The target was 2-amino-4-hydroxy-6-hydroxymethyldihydropteridine diphosphokinase from Ferrimicrobium.

Target sequence: MKVYLGLGANLVEPQRQMEGALELLGGEQLVSSLYRTVPVGGPPNQPDYLNAVMAFQWHRSPFALLALIHRIEAAYGRERQVRFGPRTLDIDILAISGLSIKSTELTLPHPRVAERAFVLVPLAEVDVDLAMKFGYVGGYPDEVVKVADFDTVGSRWV

Starting minibinder: MSPVEELRRRLGARPFDELLEEFHALFPEDPSKPLYLGGELSPDEDREFAADLELFANAEVTPIN

Every structure and binding effect described here was computed, not measured.

## Mutant 1: A59→P

Binder A59, in the loop between helix 4 and the strand, rested against target F63. According to the prediction, the mutant bound far worse than the parent, the best design so far. It yielded no reliable pose. Proline restricts the backbone and lacks an amide hydrogen, so it may have distorted the approach to the strand.

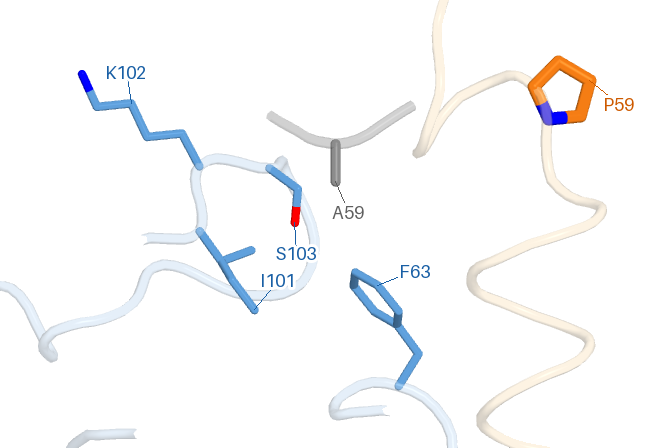
A59→P overlaid on the parent's pose near target F63, I101, K102 and S103, with the old side chain gray, the new one orange and target residues blue. Here and below, any dashes link polar atoms that lie close in one sampled model; the description keeps to bonds found in a majority of the models.

## Mutant 2: F56→M, E60→L

Binder F56, in helix 4, lay against target F63, while E60, in the strand, made a backbone hydrogen bond with target K102. Predicted affinity was severely compromised, and the complex could not be modelled with confidence. Losing an aromatic partner for F63 was a plausible cause, though the two replacements were not separated.

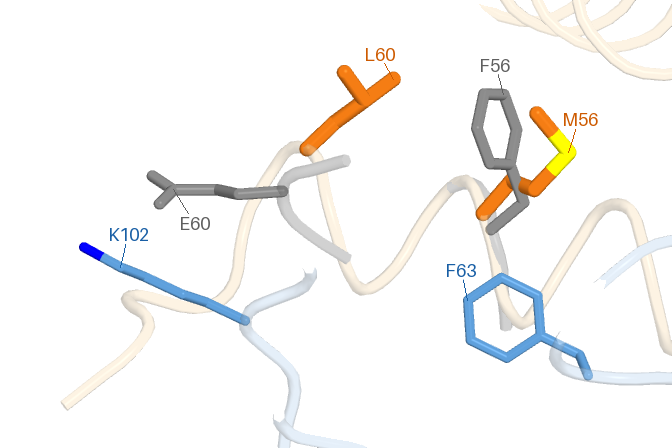
F56→M and E60→L overlaid on the parent's pose, with target F63 and K102.

## Mutant 3: E48→L

Binder E48, in helix 4, only grazed target R60 and R71. The replacement appeared to leave predicted affinity lower. Leucine found no lasting contact, and the acid's attraction to the two arginines had probably been useful even at a distance.

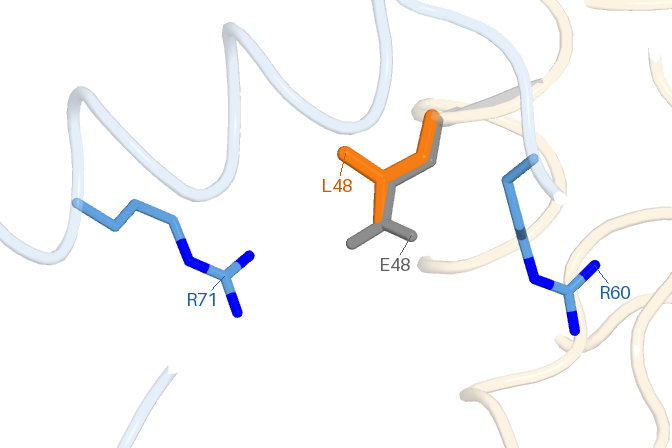
E48→L beside target R60 and R71.

## Mutant 4: D52→E

Binder D52, in helix 4, was hydrogen-bonded to target S61. The mutant was flagged in the prediction as probably tighter, and it became the parent. Glutamate kept that bond, added a salt bridge to target R60 and packed against S61, F63 and A64. Binder E48 also gained a salt bridge to target R71. The extra methylene likely supplied both reach for the charge and surface for packing.

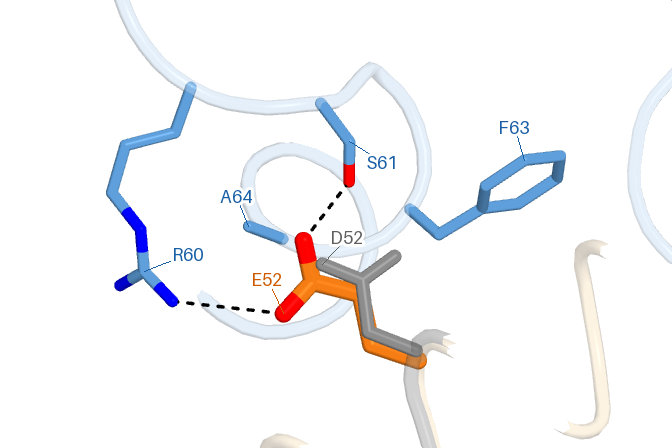
D52→E among target R60, S61, F63 and A64.

## Mutant 5: P15→A, I64→T

Binder P15, in helix 2, had no stable target contact. I64, just past the strand, made a backbone hydrogen bond with target G98 and packed against G98, L99 and S100. The modelled association was stronger than the parent's, and both replacements were carried forward.

T64 kept the backbone bond and the S100 packing, while A15 stayed off the interface. Binder F27 lost touch with target L99, but the binder's E29 and D30 both gained hydrogen bonds to target H59. That new loop attachment may have accounted for the gain, although it could not be assigned to either replacement.

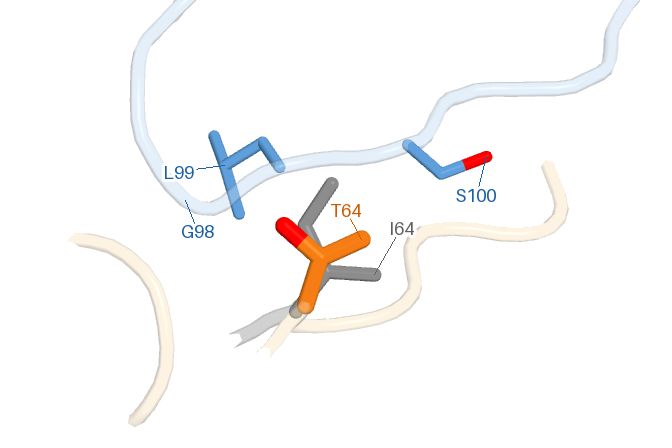
I64→T alongside target G98, L99 and S100.

## Mutant 6: D46→N, P63→R

Binder D46, in helix 4, made no lasting target contact, and P63, in the strand, brushed target G98 and L99. This form was predicted to grip the target less tightly. Neither new side chain added a contact. Binder E52 picked up packing on target S61, but E29 and D30 let go of target H59, a possible source of the decline.

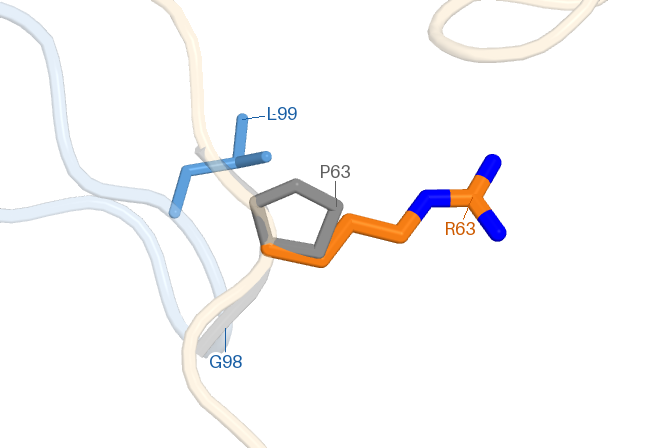
P63→R near target G98 and L99.

## Mutant 7: E21→A, K33→R, P63→R

Binder E21 in helix 2 and K33 in helix 3 did not engage the target, and P63 lay at the fringe of target G98 and L99. According to the prediction, the mutant bound about as well as the parent, which was retained. Binder R63 only skimmed G98, and the other two positions stayed out of contact. Binder E48 gained a salt bridge to target R60, with no evident net benefit.

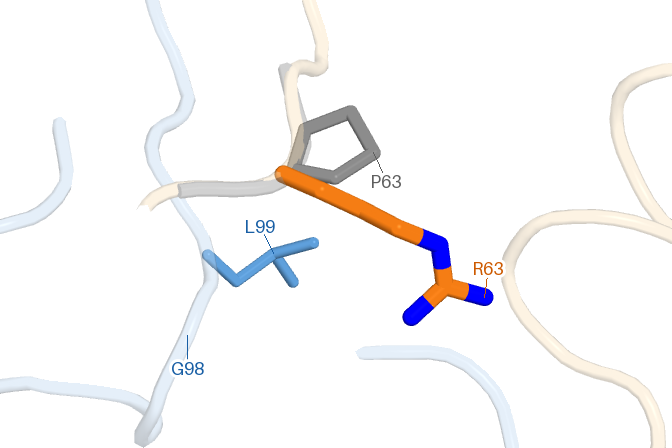
P63→R with target G98 and L99.

## Mutant 8: D30→S, L55→F, F56→W

Binder D30, in a loop, had a backbone hydrogen bond with target H59, packed against R60 and bonded to the backbone of S61. In helix 4, binder L55 touched target F63 and E105, and F56 touched F63. Predicted affinity was badly compromised.

The larger aromatics kept the same partners, but S30 hardly reached target R60 or S61, and binder E29 lost its hydrogen bond to H59. New packing by binder F27 on R60 and E52 on S61 did not compensate. A loosened loop, crowding around F63, or both could have been responsible.

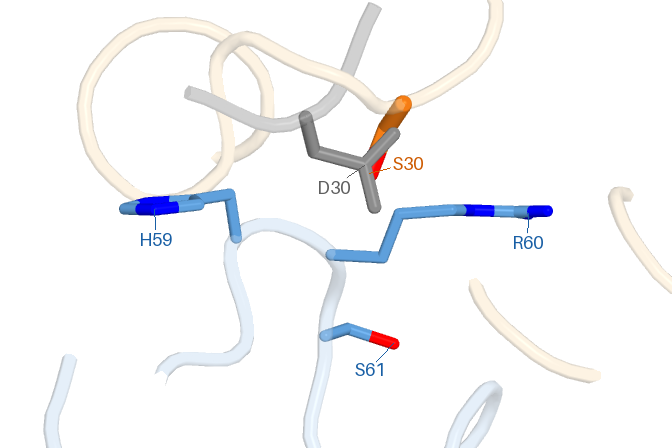
D30→S next to target H59, R60 and S61.

## Mutant 9: P63→R

Binder P63, in slight contact with target G98 and L99, was replaced alone. This seemed to leave predicted affinity lower. Arginine touched the same residues just as lightly, while binder E29 and D30 lost target H59. Proline may have helped set the binder's position, and this replacement could have accounted for mutant 6. Any such cost was evidently offset or absent in mutant 7.

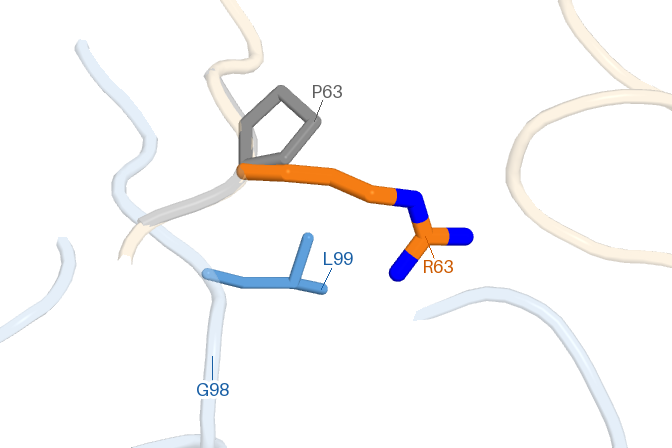
The single replacement P63→R by target G98 and L99.

## Mutant 10: E29→F, E60→R

Binder E29, in the loop, packed against and hydrogen-bonded to target H59, and E60 paired through its backbone with target K102. The prediction flagged the mutant as probably looser than the parent. The arginine preserved the backbone bond, but F29 found no steady partner, and neighboring D30 lost its hold on target H59, R60 and S61. The contacts pointed toward the loop, although placing a positive charge near K102 may also have hurt.

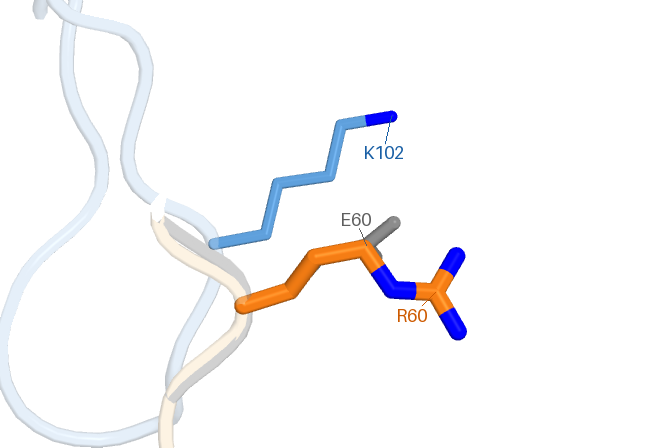
E60→R opposite target K102.

## Mutant 11: L55→Y, V61→H

Binder L55 lay against target F63 and E105, and V61, in the strand, against target F63, L99 and I101. The computed association was much weaker than the parent's, with no trustworthy pose. Both replacements put larger, more polar groups against a mostly hydrophobic patch, which probably could not accommodate one or both.

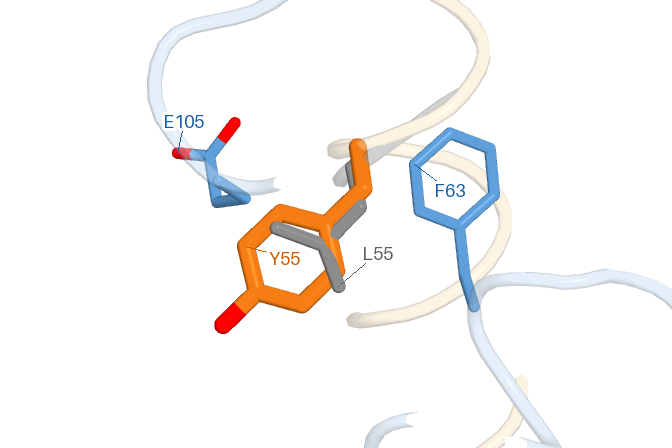
L55→Y with target F63 and E105.

## Mutant 12: E22→Q

Binder E22, in helix 2, had no regular contact with the target. The glutamine form was predicted to hold the target less tightly. Q22 made no contact either. Binder F27 regained target L99, while E29 and D30 lost target H59. Removing a negative charge may have acted indirectly, but the local contacts offered no explanation.

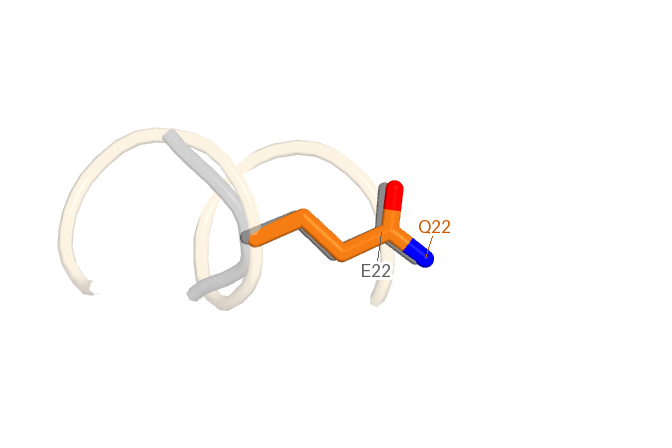
E22→Q, with no target residue close enough to be drawn.

## Mutant 13: F23→Y, P63→N

Binder F23, in helix 2, packed against target S61, and P63 lightly touched target G98 and L99. According to the prediction, the mutant bound far worse than the parent. Y23 kept the packing and added a hydrogen bond to S61, while binder E52 lost its own bond to that serine. N63 only grazed G98. The hydroxyl may have displaced the glutamate, but the loss of proline could also have contributed.

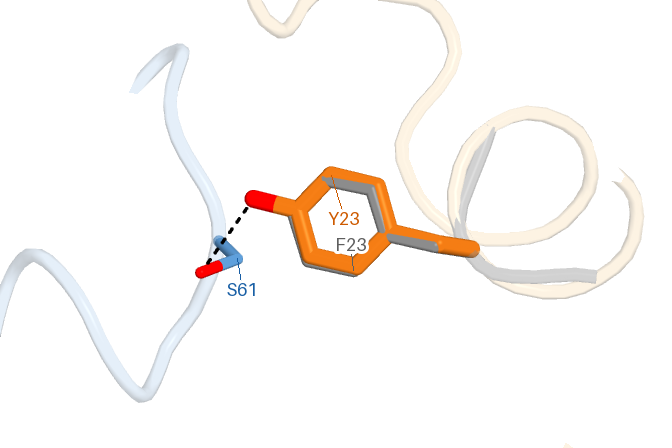
F23→Y against target S61.

## Mutant 14: E45→L, E48→S

In helix 4, binder E45 had no stable target contact, and E48 was by then just within reach of target R60 and R71. Predicted affinity was compromised. L45 brushed R60, S48 engaged nothing, and the binder's E29–D30 loop lost contacts with target H59 and R60. As in mutant 3, removing negative charge near the arginines was a likely cause.

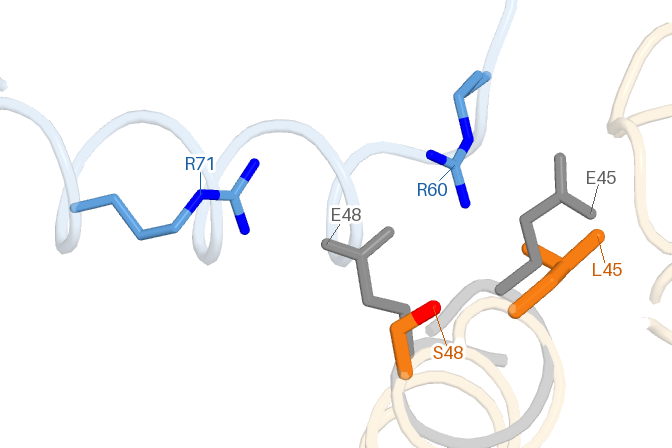
E45→L and E48→S near target R60 and R71.

## Mutant 15: R9→H, E48→D, T64→V

Binder R9, in helix 1, was off the interface, and E48 grazed target R60 and R71. T64 had a backbone bond with target G98 and packed against S100. The replacements appeared to leave predicted affinity about where it was, and none was kept.

H9 and D48 made no lasting contacts, while V64 retained the backbone bond and packed against target G98 and L99. The result suggested that charge mattered more than reach at binder position 48, and that a hydroxyl at 64 was not essential.

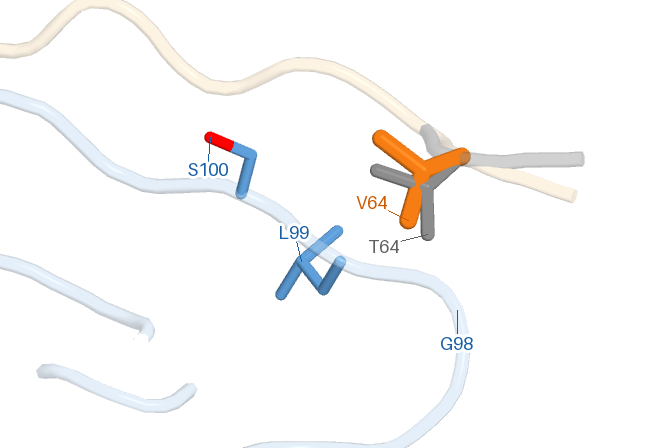
T64→V beside target G98, L99 and S100.

## Mutant 16: K33→R

Binder K33, in helix 3, did not engage the target. The mutant was flagged in the prediction as probably indistinguishable from the parent, which stayed in place. Arginine likewise made no stable contact, consistent with a charge-preserving exchange outside the interface.

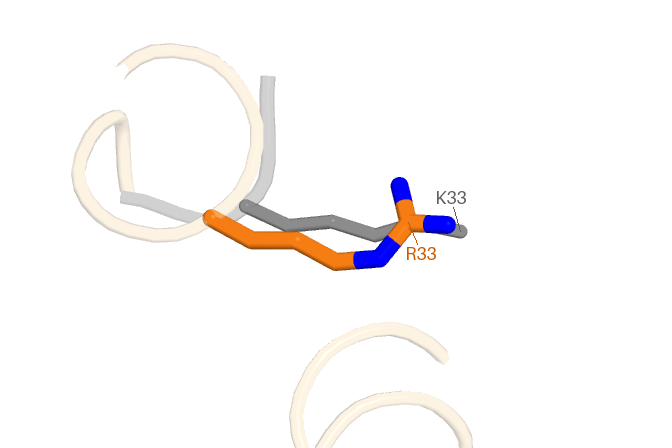
K33→R, with no target residue near enough to show.

## Mutant 17: E52→Y, N58→Q

In helix 4, binder E52 hydrogen-bonded to target S61 and packed against F63 and A64, while N58 skimmed target K102 and S103. The modelled association was far weaker than the parent's. Y52 kept the packing but hydrogen-bonded to target R60 instead, and Q58 remained peripheral. Binder F27 regained target L99, and D30 lost its backbone bond to H59. A bulky, neutral ring probably suited the site beside R60 poorly, though its effect was not isolated.

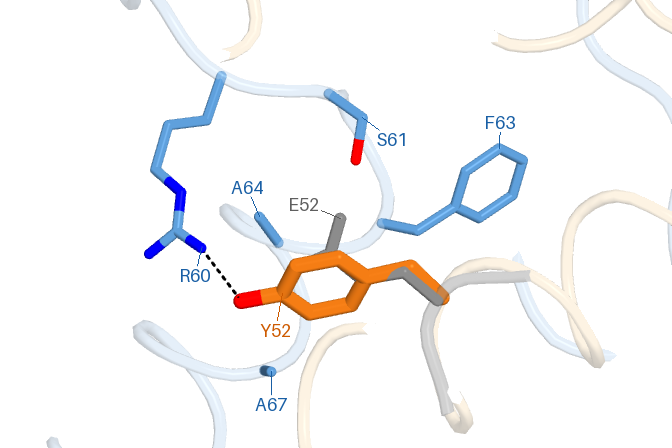
E52→Y among target R60, S61, F63, A64 and A67.

## Mutant 18: K33→R, P34→D, R47→A

Binder K33 and P34 in helix 3 and R47 in helix 4 all lacked steady target contacts. This form was predicted to grip the target more tightly, and it became the parent. The new residues also stayed off the interface, and binder E52 lost its hydrogen bond to target S61, so the contacts did not explain the gain. K33→R alone had changed little. The other two replacements made the binder more negative, which may have suited target R60 and R71.

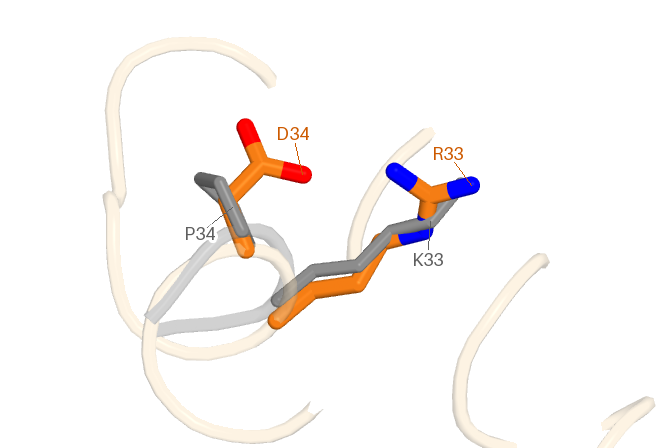
K33→R and P34→D, with no target residue within drawing range.

## What the predictions favored

Mutant 18 was the best design overall, with a confidently modelled interface and far better predicted binding than the start. It carried P15→A, K33→R, P34→D, R47→A, D52→E and I64→T.

Final sequence: MSPVEELRRRLGARAFDELLEEFHALFPEDPSRDLYLGGELSPDEDAEFAAELELFANAEVTPTN

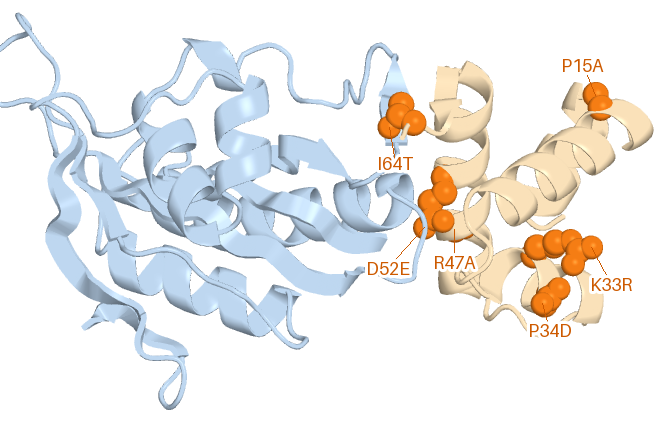
The whole final complex, with the target pale blue, the binder pale orange and side chains that differ from the start as orange spheres.

The predictions favored a close-fitting hydrophobic cover for target F63, supplied by binder L55, F56, A59 and V61. Next to it, binder E60, T62 and T64 paired through their backbones with target K102, S100 and G98. Binder F23 packed against target S61, and F27 against M1, S61 and P62.

Around target H59, R60 and R71, the predictions favored acidic side chains. In the final design, binder E52 and D30 formed salt bridges with R60, and E48 formed one with R71. Binder E29 and D30 held H59, and S32 added a hydrogen bond to R60. Glutamate outperformed aspartate at binder position 52, whereas either acid seemed acceptable at 48.

The changes to avoid were proline at binder position 59, neutralizing E22 or E48, and P63→R on its own. Larger or more polar residues around target F63, tyrosine at binder position 23 or 52, and replacement of E29 or D30 also went with weaker predicted binding, although all were tested only in combinations.